# Editing a helical minibinder against a DUF2508 family protein

The target, a DUF2508 family protein from Bacillaceae: MFFRRKGWLRKEFDEKLLTQLTDIRTDWANQKALVDKSFDPSEEILSYAKLTEAKYFYLLKQAKNRKINIRK

The starting binder, 86 residues long: HLSARSAIRILRRAIRILTAAYNIITTPTTTDDDDLDDRITAAILNAFDAIERAFKATTTGASRRERRRIRRLVRAALRIIRRLIQ

Structure prediction before any mutation:
């Protein structure tokens, strides 16, 4: 769970955001692979893949807005 | 483990949080506030986590009607999220 305490330094927040981005990239790749291996994926599988994709793009937008280096 | 009723309650709360965050983000301000921005981002990410937990609950014994309700709420949440990403 992502948590922000009052008084956190912006650098600590950005480090946690990068950790979340790394984690969701992996989860999205795993969900995409699961969908690709399924001949008739359920609506539940497709919805979860869309959710992980949306979180990934949101985090990516935040990292770009904050000019965090997300390469590698 | 999370019941379907609890999952629906969590999804409704997550939708309210996302809606509030969207309204704050789209309201013009003359002052940048990095602490407010960080708090809004954290709230949105916590809402994502809540939605994920609620959605995973649909795979563990929810009725067909309950799963349909959860899917509709997830779609509603996704519509708000897409506006946040734009």
């Amino acid at each position: 769970m992502f948590f922000r305490r009052k008084g956190w330094l912006r650098k600590e927040f950005d480090e946690k955001l990068l950790t979340q981005l790394t984690d969701i990239r992996t989860d999205w790749a795993n969900q995409k692979a699961l969908v690709d291996k399924s001949f008739d994926p359920s609506e539940e599988i497709l919805s979860y893949a869309k959710l992980t994709e949306a979180k990934y793009f949101y985090l990516l937008k935040q990292a770009k807005n904050r000019k965090i280096n997300i390469r590698k | 483990h999370l019941s379907a009723r609890s999952a629906i309650r969590i999804l409704r709360r997550a939708i309210r949080i996302l809606t509030a965050a969207y309204n704050i983000i789209t309201t013009p301000t003359t002052t940048d506030d990095d602490d407010l921005d960080d708090r809004i981002t954290a709230a949105i990410l916590n809402a994502f986590d809540a939605i994920e937990r609620a959605f995973k609950a649909t795979t563990t014994g929810a009725s067909r009607r309950e799963r349909r309700r959860i899917r509709r709420l997830v779609r509603a949440a996704l519509r708000i999220i897409r506006r946040l990403i734009q």

The binder lays its second and third helices against a largely helical site. In the middle, binder Leu45 and Phe48 meet a surface built from target Phe2, Leu51, Ala54, Lys55, Tyr58 and Leu59. One end of the site is basic, with target Arg10 and Arg66 facing binder aspartates. The other is acidic, with target Glu43 and Glu44 facing binder arginines.

All structures here are predicted, and each outcome comes from comparing modelled interfaces rather than from measurement. Each variant makes a pair of edits to the incumbent, the best design so far, so an effect can seldom be assigned to one residue.

## The central patch and its flanks

The first variant, Arg71Asn with Leu78Thr, leaves predicted affinity about level, and the starting design stays. Binder residue 71 trades salt bridges to target Glu43 and Glu44 for a hydrogen bond to Ser47, while the threonine keeps target Leu51 but loses Lys50. The binder also shifts, and new contacts may offset the losses.

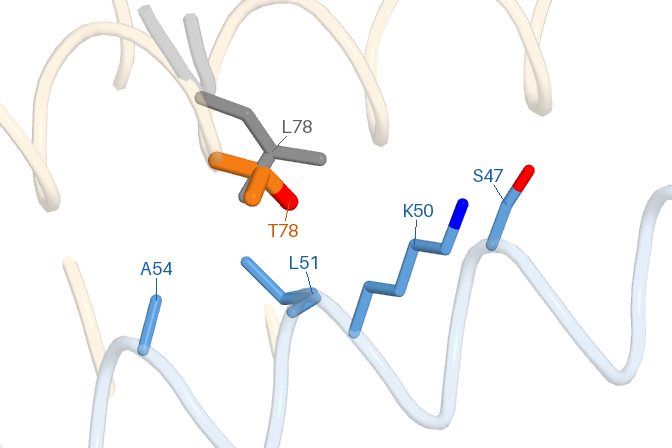
Leu78Thr beside target Lys50 and Leu51, with the old side chain gray, the new one orange and target residues blue. These views use one predicted model apiece and draw its polar contacts as dashes; some don't hold up in repeat predictions, and the text doesn't count them.

With Asp49Leu and Ile81Val, predicted affinity falls. Leucine cannot replace the aspartate's salt bridge to target Lys55 and finds no lasting partner. Binder residue 81 only grazes target Ala54 in either form, so the lost charge pair is the likelier cause.

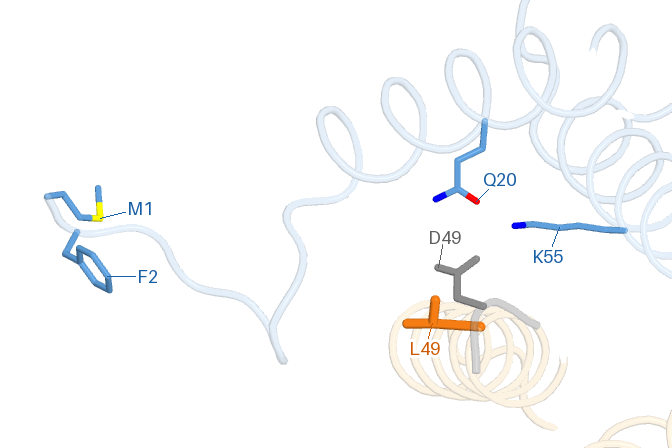
Asp49Leu with target Met1, Phe2, Gln20 and Lys55.

The variant carrying Ile44Phe and Leu45Glu is expected to be a far weaker binder, and its placement on the target is uncertain. In the incumbent, both residues lie against target Tyr58, and the leucine also reaches target Phe2 and Leu59. Burying a carboxylate there is probably costly, though the larger ring could also crowd the site.

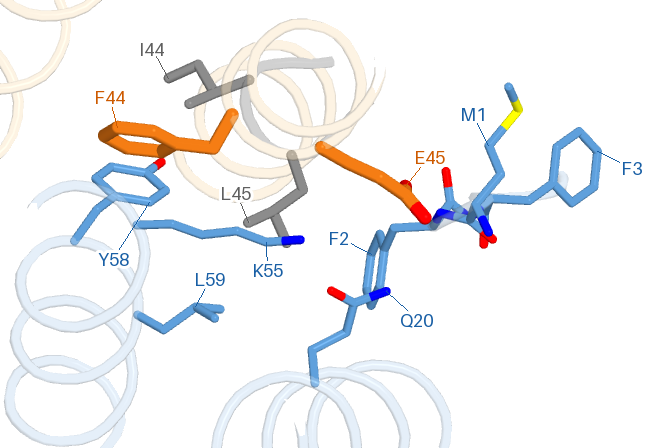
Leu45Glu and Ile44Phe laid onto the incumbent's pose, near target Phe2, Tyr58 and Leu59.

Phe55His and Ile85Phe are together predicted to diminish binding. The histidine hydrogen-bonds to the backbone of target Glu44 but gives up packing against Ser47. The new phenylalanine keeps the isoleucine's partners, yet neighbouring binder Gln86 loses its backbone hydrogen bond to target Lys61. Either loss could matter.

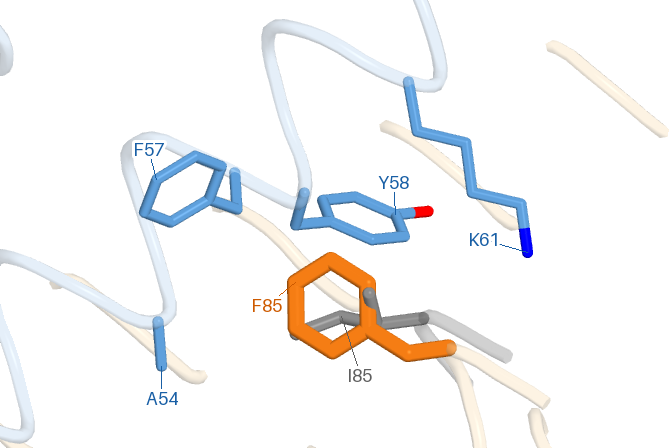
Ile85Phe among target Ala54, Phe57, Tyr58 and Lys61.

With Arg75Trp and Arg82Tyr, predicted affinity rises, and this variant becomes the incumbent. Neither arginine did much at the interface. The tryptophan now hydrogen-bonds to target Ser47 and rests against it and Lys50. The tyrosine covers target Lys50 and Ala54, with hydrogen bonds to Glu53 and the Ala54 backbone. Rings plausibly suit this stretch because they can lie along the lysine's hydrocarbon stem without repelling its charge.

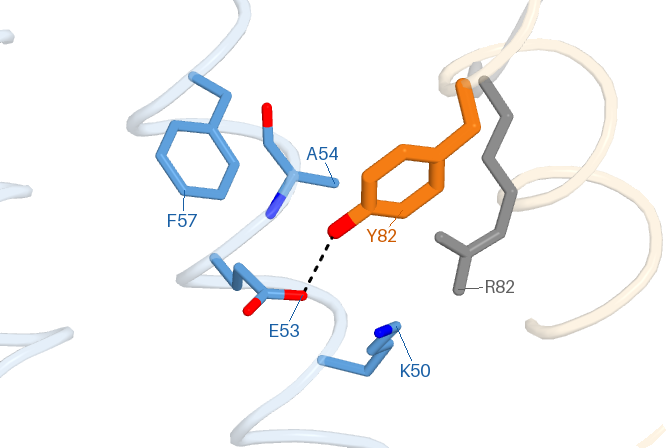
Arg82Tyr with target Lys50, Glu53, Ala54 and Phe57.

## The charged ends

Asp37Ser plus Arg71Lys is expected to give a weaker binder. The lysine loses the arginine's salt bridge to target Glu44 and scarcely reaches Glu43, while the serine drops a marginal contact with target Arg66. Binder Asp35 and Asp38 also lose their bridges to target Arg4, so charge pairing suffers at both ends.

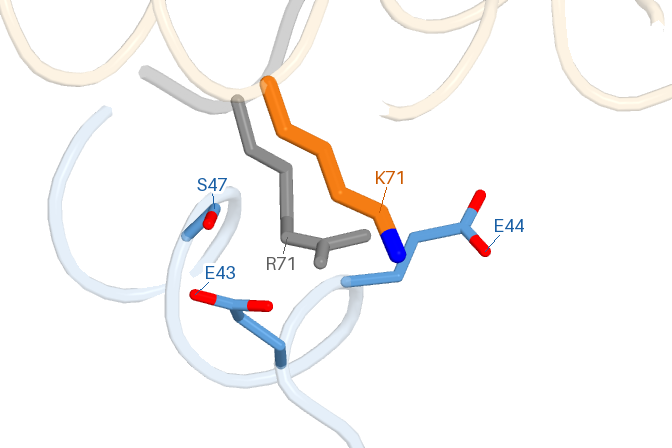
Arg71Lys near target Glu43, Glu44 and Ser47.

When Asp38Ala is paired with Asn46Val, predicted affinity falls. Binder Asp38 bridges target Arg4, Arg10 and Arg66 and leans on Phe13, whereas alanine merely brushes the last two. The asparagine had only glancing contact with the target's N-terminus, which points to position 38 as the larger loss.

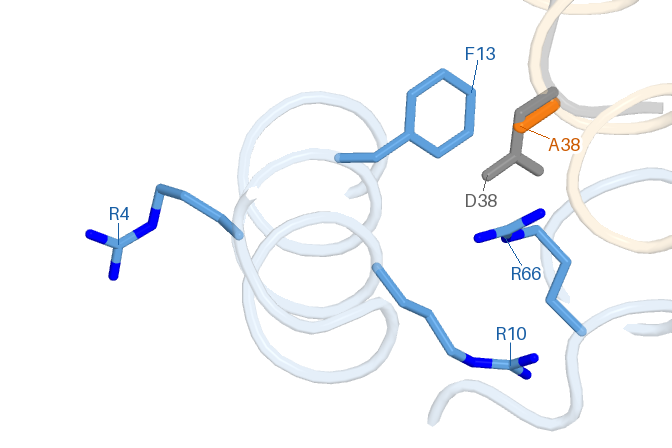
Asp38Ala amid target Arg4, Arg10, Phe13 and Arg66.

## The hydrophobic middle and its neighbours

Leu45Ser with Leu84Met is predicted to diminish binding sharply. The small, polar serine abandons the leucine's packing against target Phe2, Tyr58 and Leu59, probably leaving that surface poorly covered. Binder residue 84 also loses its backbone hydrogen bond to target Lys61.

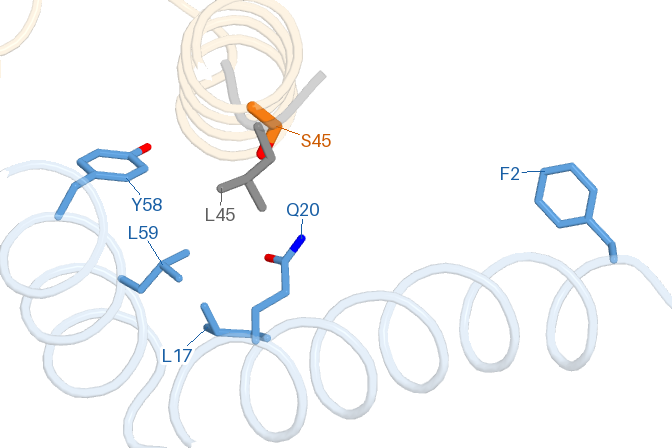
Leu45Ser with target Phe2, Tyr58 and Leu59.

For Leu45Phe with Phe48Ala, predicted affinity falls steeply, and no reliable binding mode emerges. Alanine removes the ring that spans target Leu51, Ala54, Lys55 and Tyr58. A ring one helical turn away evidently does not make up for it, and may itself fit badly in the leucine's place.

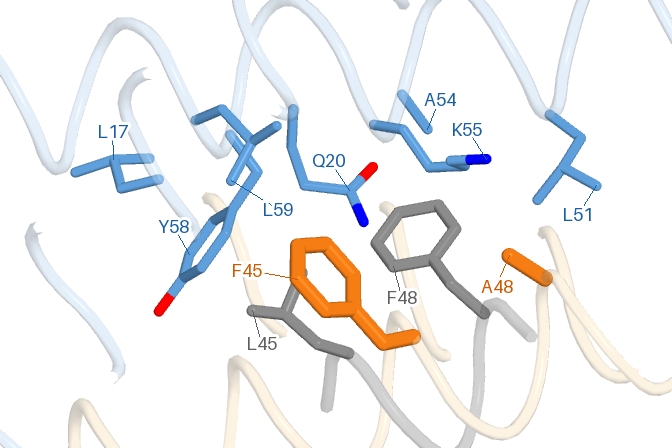
Leu45Phe and Phe48Ala with target Leu51, Ala54, Lys55, Tyr58 and Leu59.

The Lys56Trp and Leu78Ile variant is expected to be a weaker binder. The local contacts do not explain why: the tryptophan keeps target Tyr48 and adds a hydrogen bond to it, and the isoleucine retains target Lys50 and Leu51. The cost may lie elsewhere, as binder Thr41 releases target Gln62 and binder Phe55 leaves target Ser47.

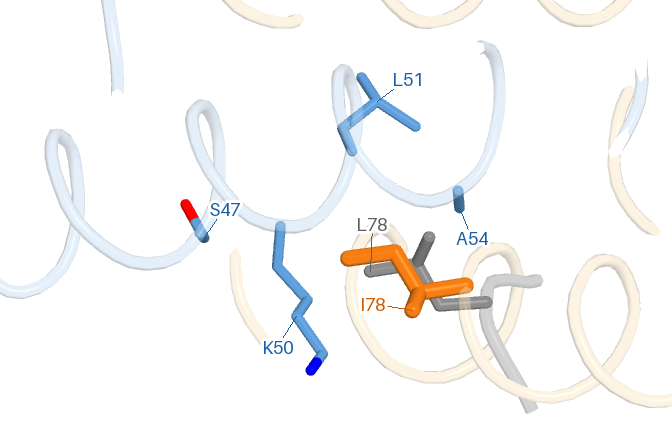
Leu78Ile beside target Ser47, Lys50, Leu51 and Ala54.

Leu45Gly and Leu78Arg are predicted to diminish binding greatly, and the complex cannot be modelled with confidence. Glycine strips away the side chain that met target Phe2, Tyr58 and Leu59, and it tends to destabilize helices. The arginine puts positive charge where leucine lay against target Lys50 and Leu51, so both edits are suspect.

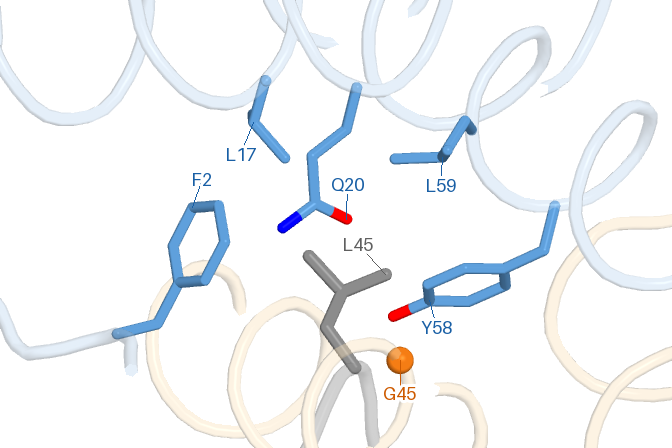
Leu45Gly laid onto the incumbent's pose, near target Phe2, Tyr58 and Leu59.

With Thr41Asn and Trp75Ser, predicted affinity falls a long way. The asparagine still touches target Phe13 and hydrogen-bonds to Gln62, adding a bond to Tyr58. The serine loses the tryptophan's hold on target Ser47 and Lys50. That looks like the main damage, although salt bridges to target Arg4 disappear too.

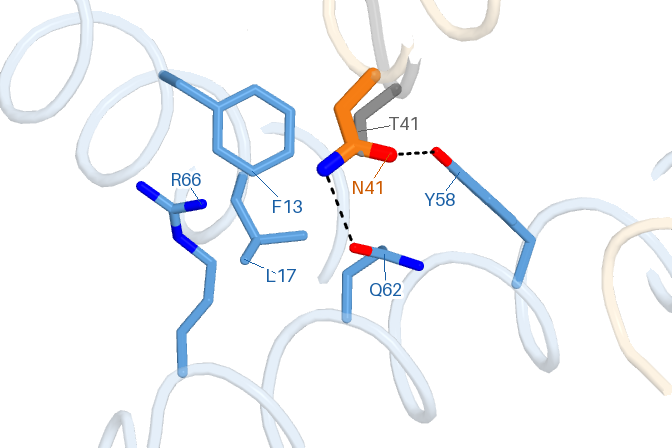
Thr41Asn with target Phe13, Tyr58 and Gln62.

## Along the binder's second helix

Asp38Glu with Phe55Trp is expected to make a stronger binder, and both edits are carried forward. The glutamate keeps target Phe13 and the bridge to Arg66, though here it loses Arg4 and Arg10. The tryptophan preserves packing against target Glu44 and Tyr48 and adds hydrogen bonds to Ser47 and the Glu44 backbone. An indole, offering both a broad face and a donor, may suit this partly polar edge better than a phenyl ring.

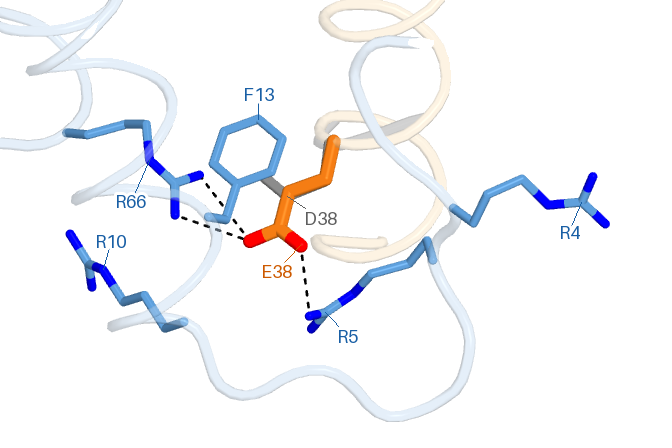
Asp38Glu among target Arg4, Arg10, Phe13 and Arg66.

Arg39Ala and Ala42Thr leave predicted affinity essentially unchanged, and neither is kept. Binder residue 39 has no lasting target partner in either form, and residue 42 only exchanges a faint contact with target Phe2 for one with Phe13.

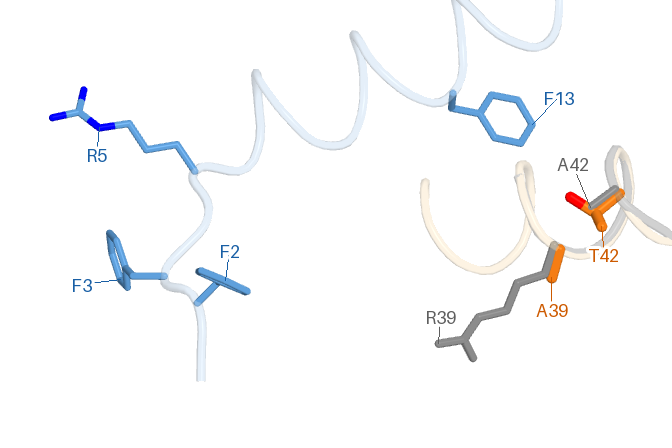
Ala42Thr and Arg39Ala near target Phe2, Phe3, Arg5 and Phe13.

Combining Phe48Tyr with Ile85Asp is predicted to diminish binding severely. The tyrosine keeps all the phenylalanine's partners, but the aspartate loses target Ala54, Phe57 and Tyr58, and binder residues 85 and 86 no longer hydrogen-bond to target Lys61. A charge on this nonpolar patch is the likelier problem, though a cost from the added hydroxyl cannot be excluded.

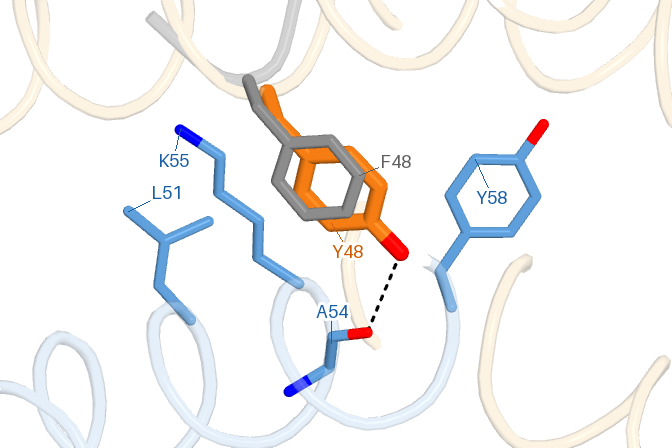
Phe48Tyr with target Leu51, Ala54, Lys55 and Tyr58.

## Along the binder's third helix

Trp75Asn and Leu84Glu yield what is expected to be a weaker binder. The glutamate preserves the backbone hydrogen bond to target Lys61. The asparagine only skims target Ser47, where tryptophan covered Ser47 and Lys50 and hydrogen-bonded to Glu43. As with serine earlier, a small polar group seems a poor substitute for the ring.

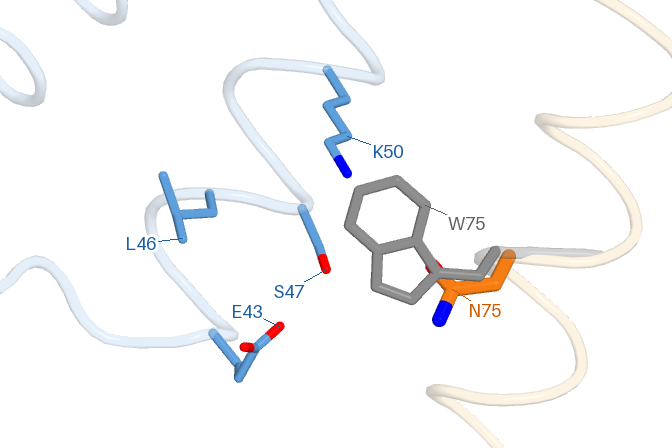
Trp75Asn beside target Glu43, Leu46, Ser47 and Lys50.

Arg71Met together with Leu84Ile is predicted to boost binding, making this the new incumbent. By now the arginine rests against target Glu43 without a salt bridge, so there may be little to lose, and methionine lies along both Glu43 and Glu44. The isoleucine keeps the backbone bond to target Lys61 and adds contact with Tyr58. Binder Trp75 also reaches target Leu46, so the gain plausibly comes from broader packing.

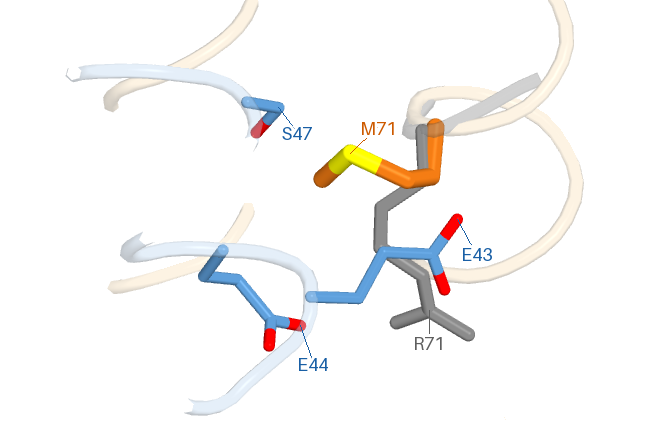
Arg71Met with target Glu43, Glu44 and Ser47.

## The target's arginine cluster

With Glu38Gln and Arg39Gln, predicted affinity falls sharply. In this incumbent the glutamate bridges target Arg4 and Arg66, whereas its amide replacement keeps only Phe13. Binder residue 39 loses a slight contact with target Arg4. The binder also repositions, bringing its Ile8, Arg12 and Ile15 onto the target, so the effect seems to reach beyond the missing bridges.

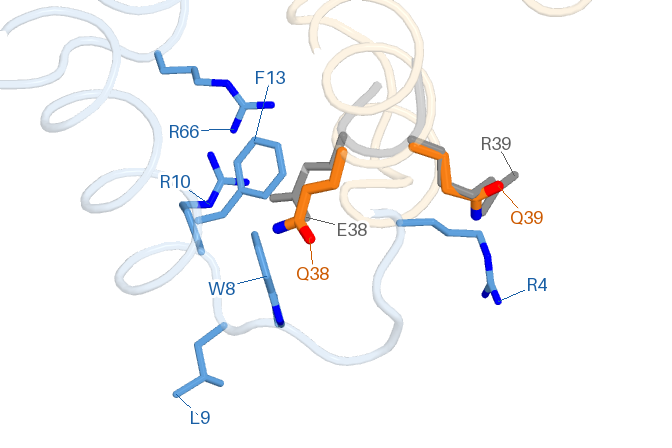
Glu38Gln and Arg39Gln near target Arg4, Arg10, Phe13 and Arg66.

Glu38Lys with Ile85Thr is expected to bind about as well as the incumbent, which stays. The lysine keeps target Phe13 and loses the salt bridges, but binder Asp34 now pairs with target Arg10 and Arg66, perhaps compensating. The threonine retains target Phe57 and the backbone bond to Lys61 while losing Ala54 and Tyr58. An acid at binder position 38 is therefore not indispensable in these models.

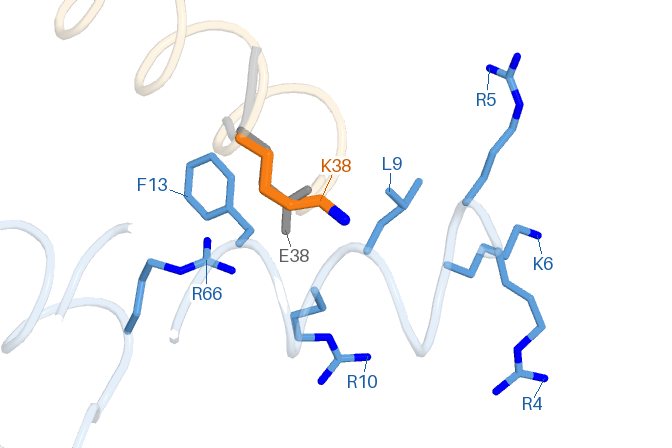
Glu38Lys among target Arg4, Arg10, Phe13 and Arg66.

## The whole interface

The best design overall carries Asp38Glu, Phe55Trp, Arg71Met, Arg75Trp, Arg82Tyr and Leu84Ile. It is expected to be a far stronger binder than the starting design, and its interface is predicted with confidence.

Its sequence: HLSARSAIRILRRAIRILTAAYNIITTPTTTDDDDLDERITAAILNAFDAIERAWKATTTGASRRERRRIMRLVWAALRIIYRIIQ

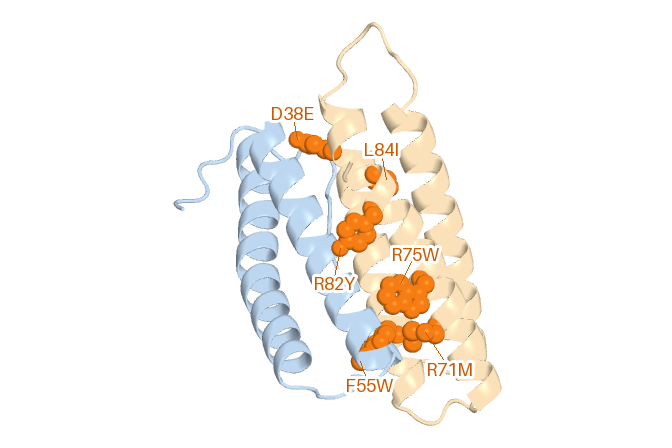
The final complex, with the target pale blue, the binder pale orange and side chains that differ from the start as orange spheres.

The predictions favor a hydrophobic centre, with binder Leu45 against target Phe2, Tyr58 and Leu59, and binder Phe48 and Leu78 around target Leu51. Every variant that replaces Leu45, whether by a charged, small or aromatic residue, is predicted to bind far more weakly, though each carries a second edit. Near the binder's C-terminus, they favor isoleucines at 84 and 85 and backbone hydrogen bonds to target Lys61. Threonine appears tolerable at 85, while aspartate looks best avoided.

Along target residues 43 to 54, they favor aromatics that can also hydrogen-bond, namely binder Trp55, Trp75 and Tyr82, with Met71 packing alongside. Small polar residues at 75 are disfavored. Finally, they favor keeping binder Asp49 opposite target Lys55 and presenting a carboxylate to the target's arginine cluster, whether from binder position 38 or, apparently, from 34.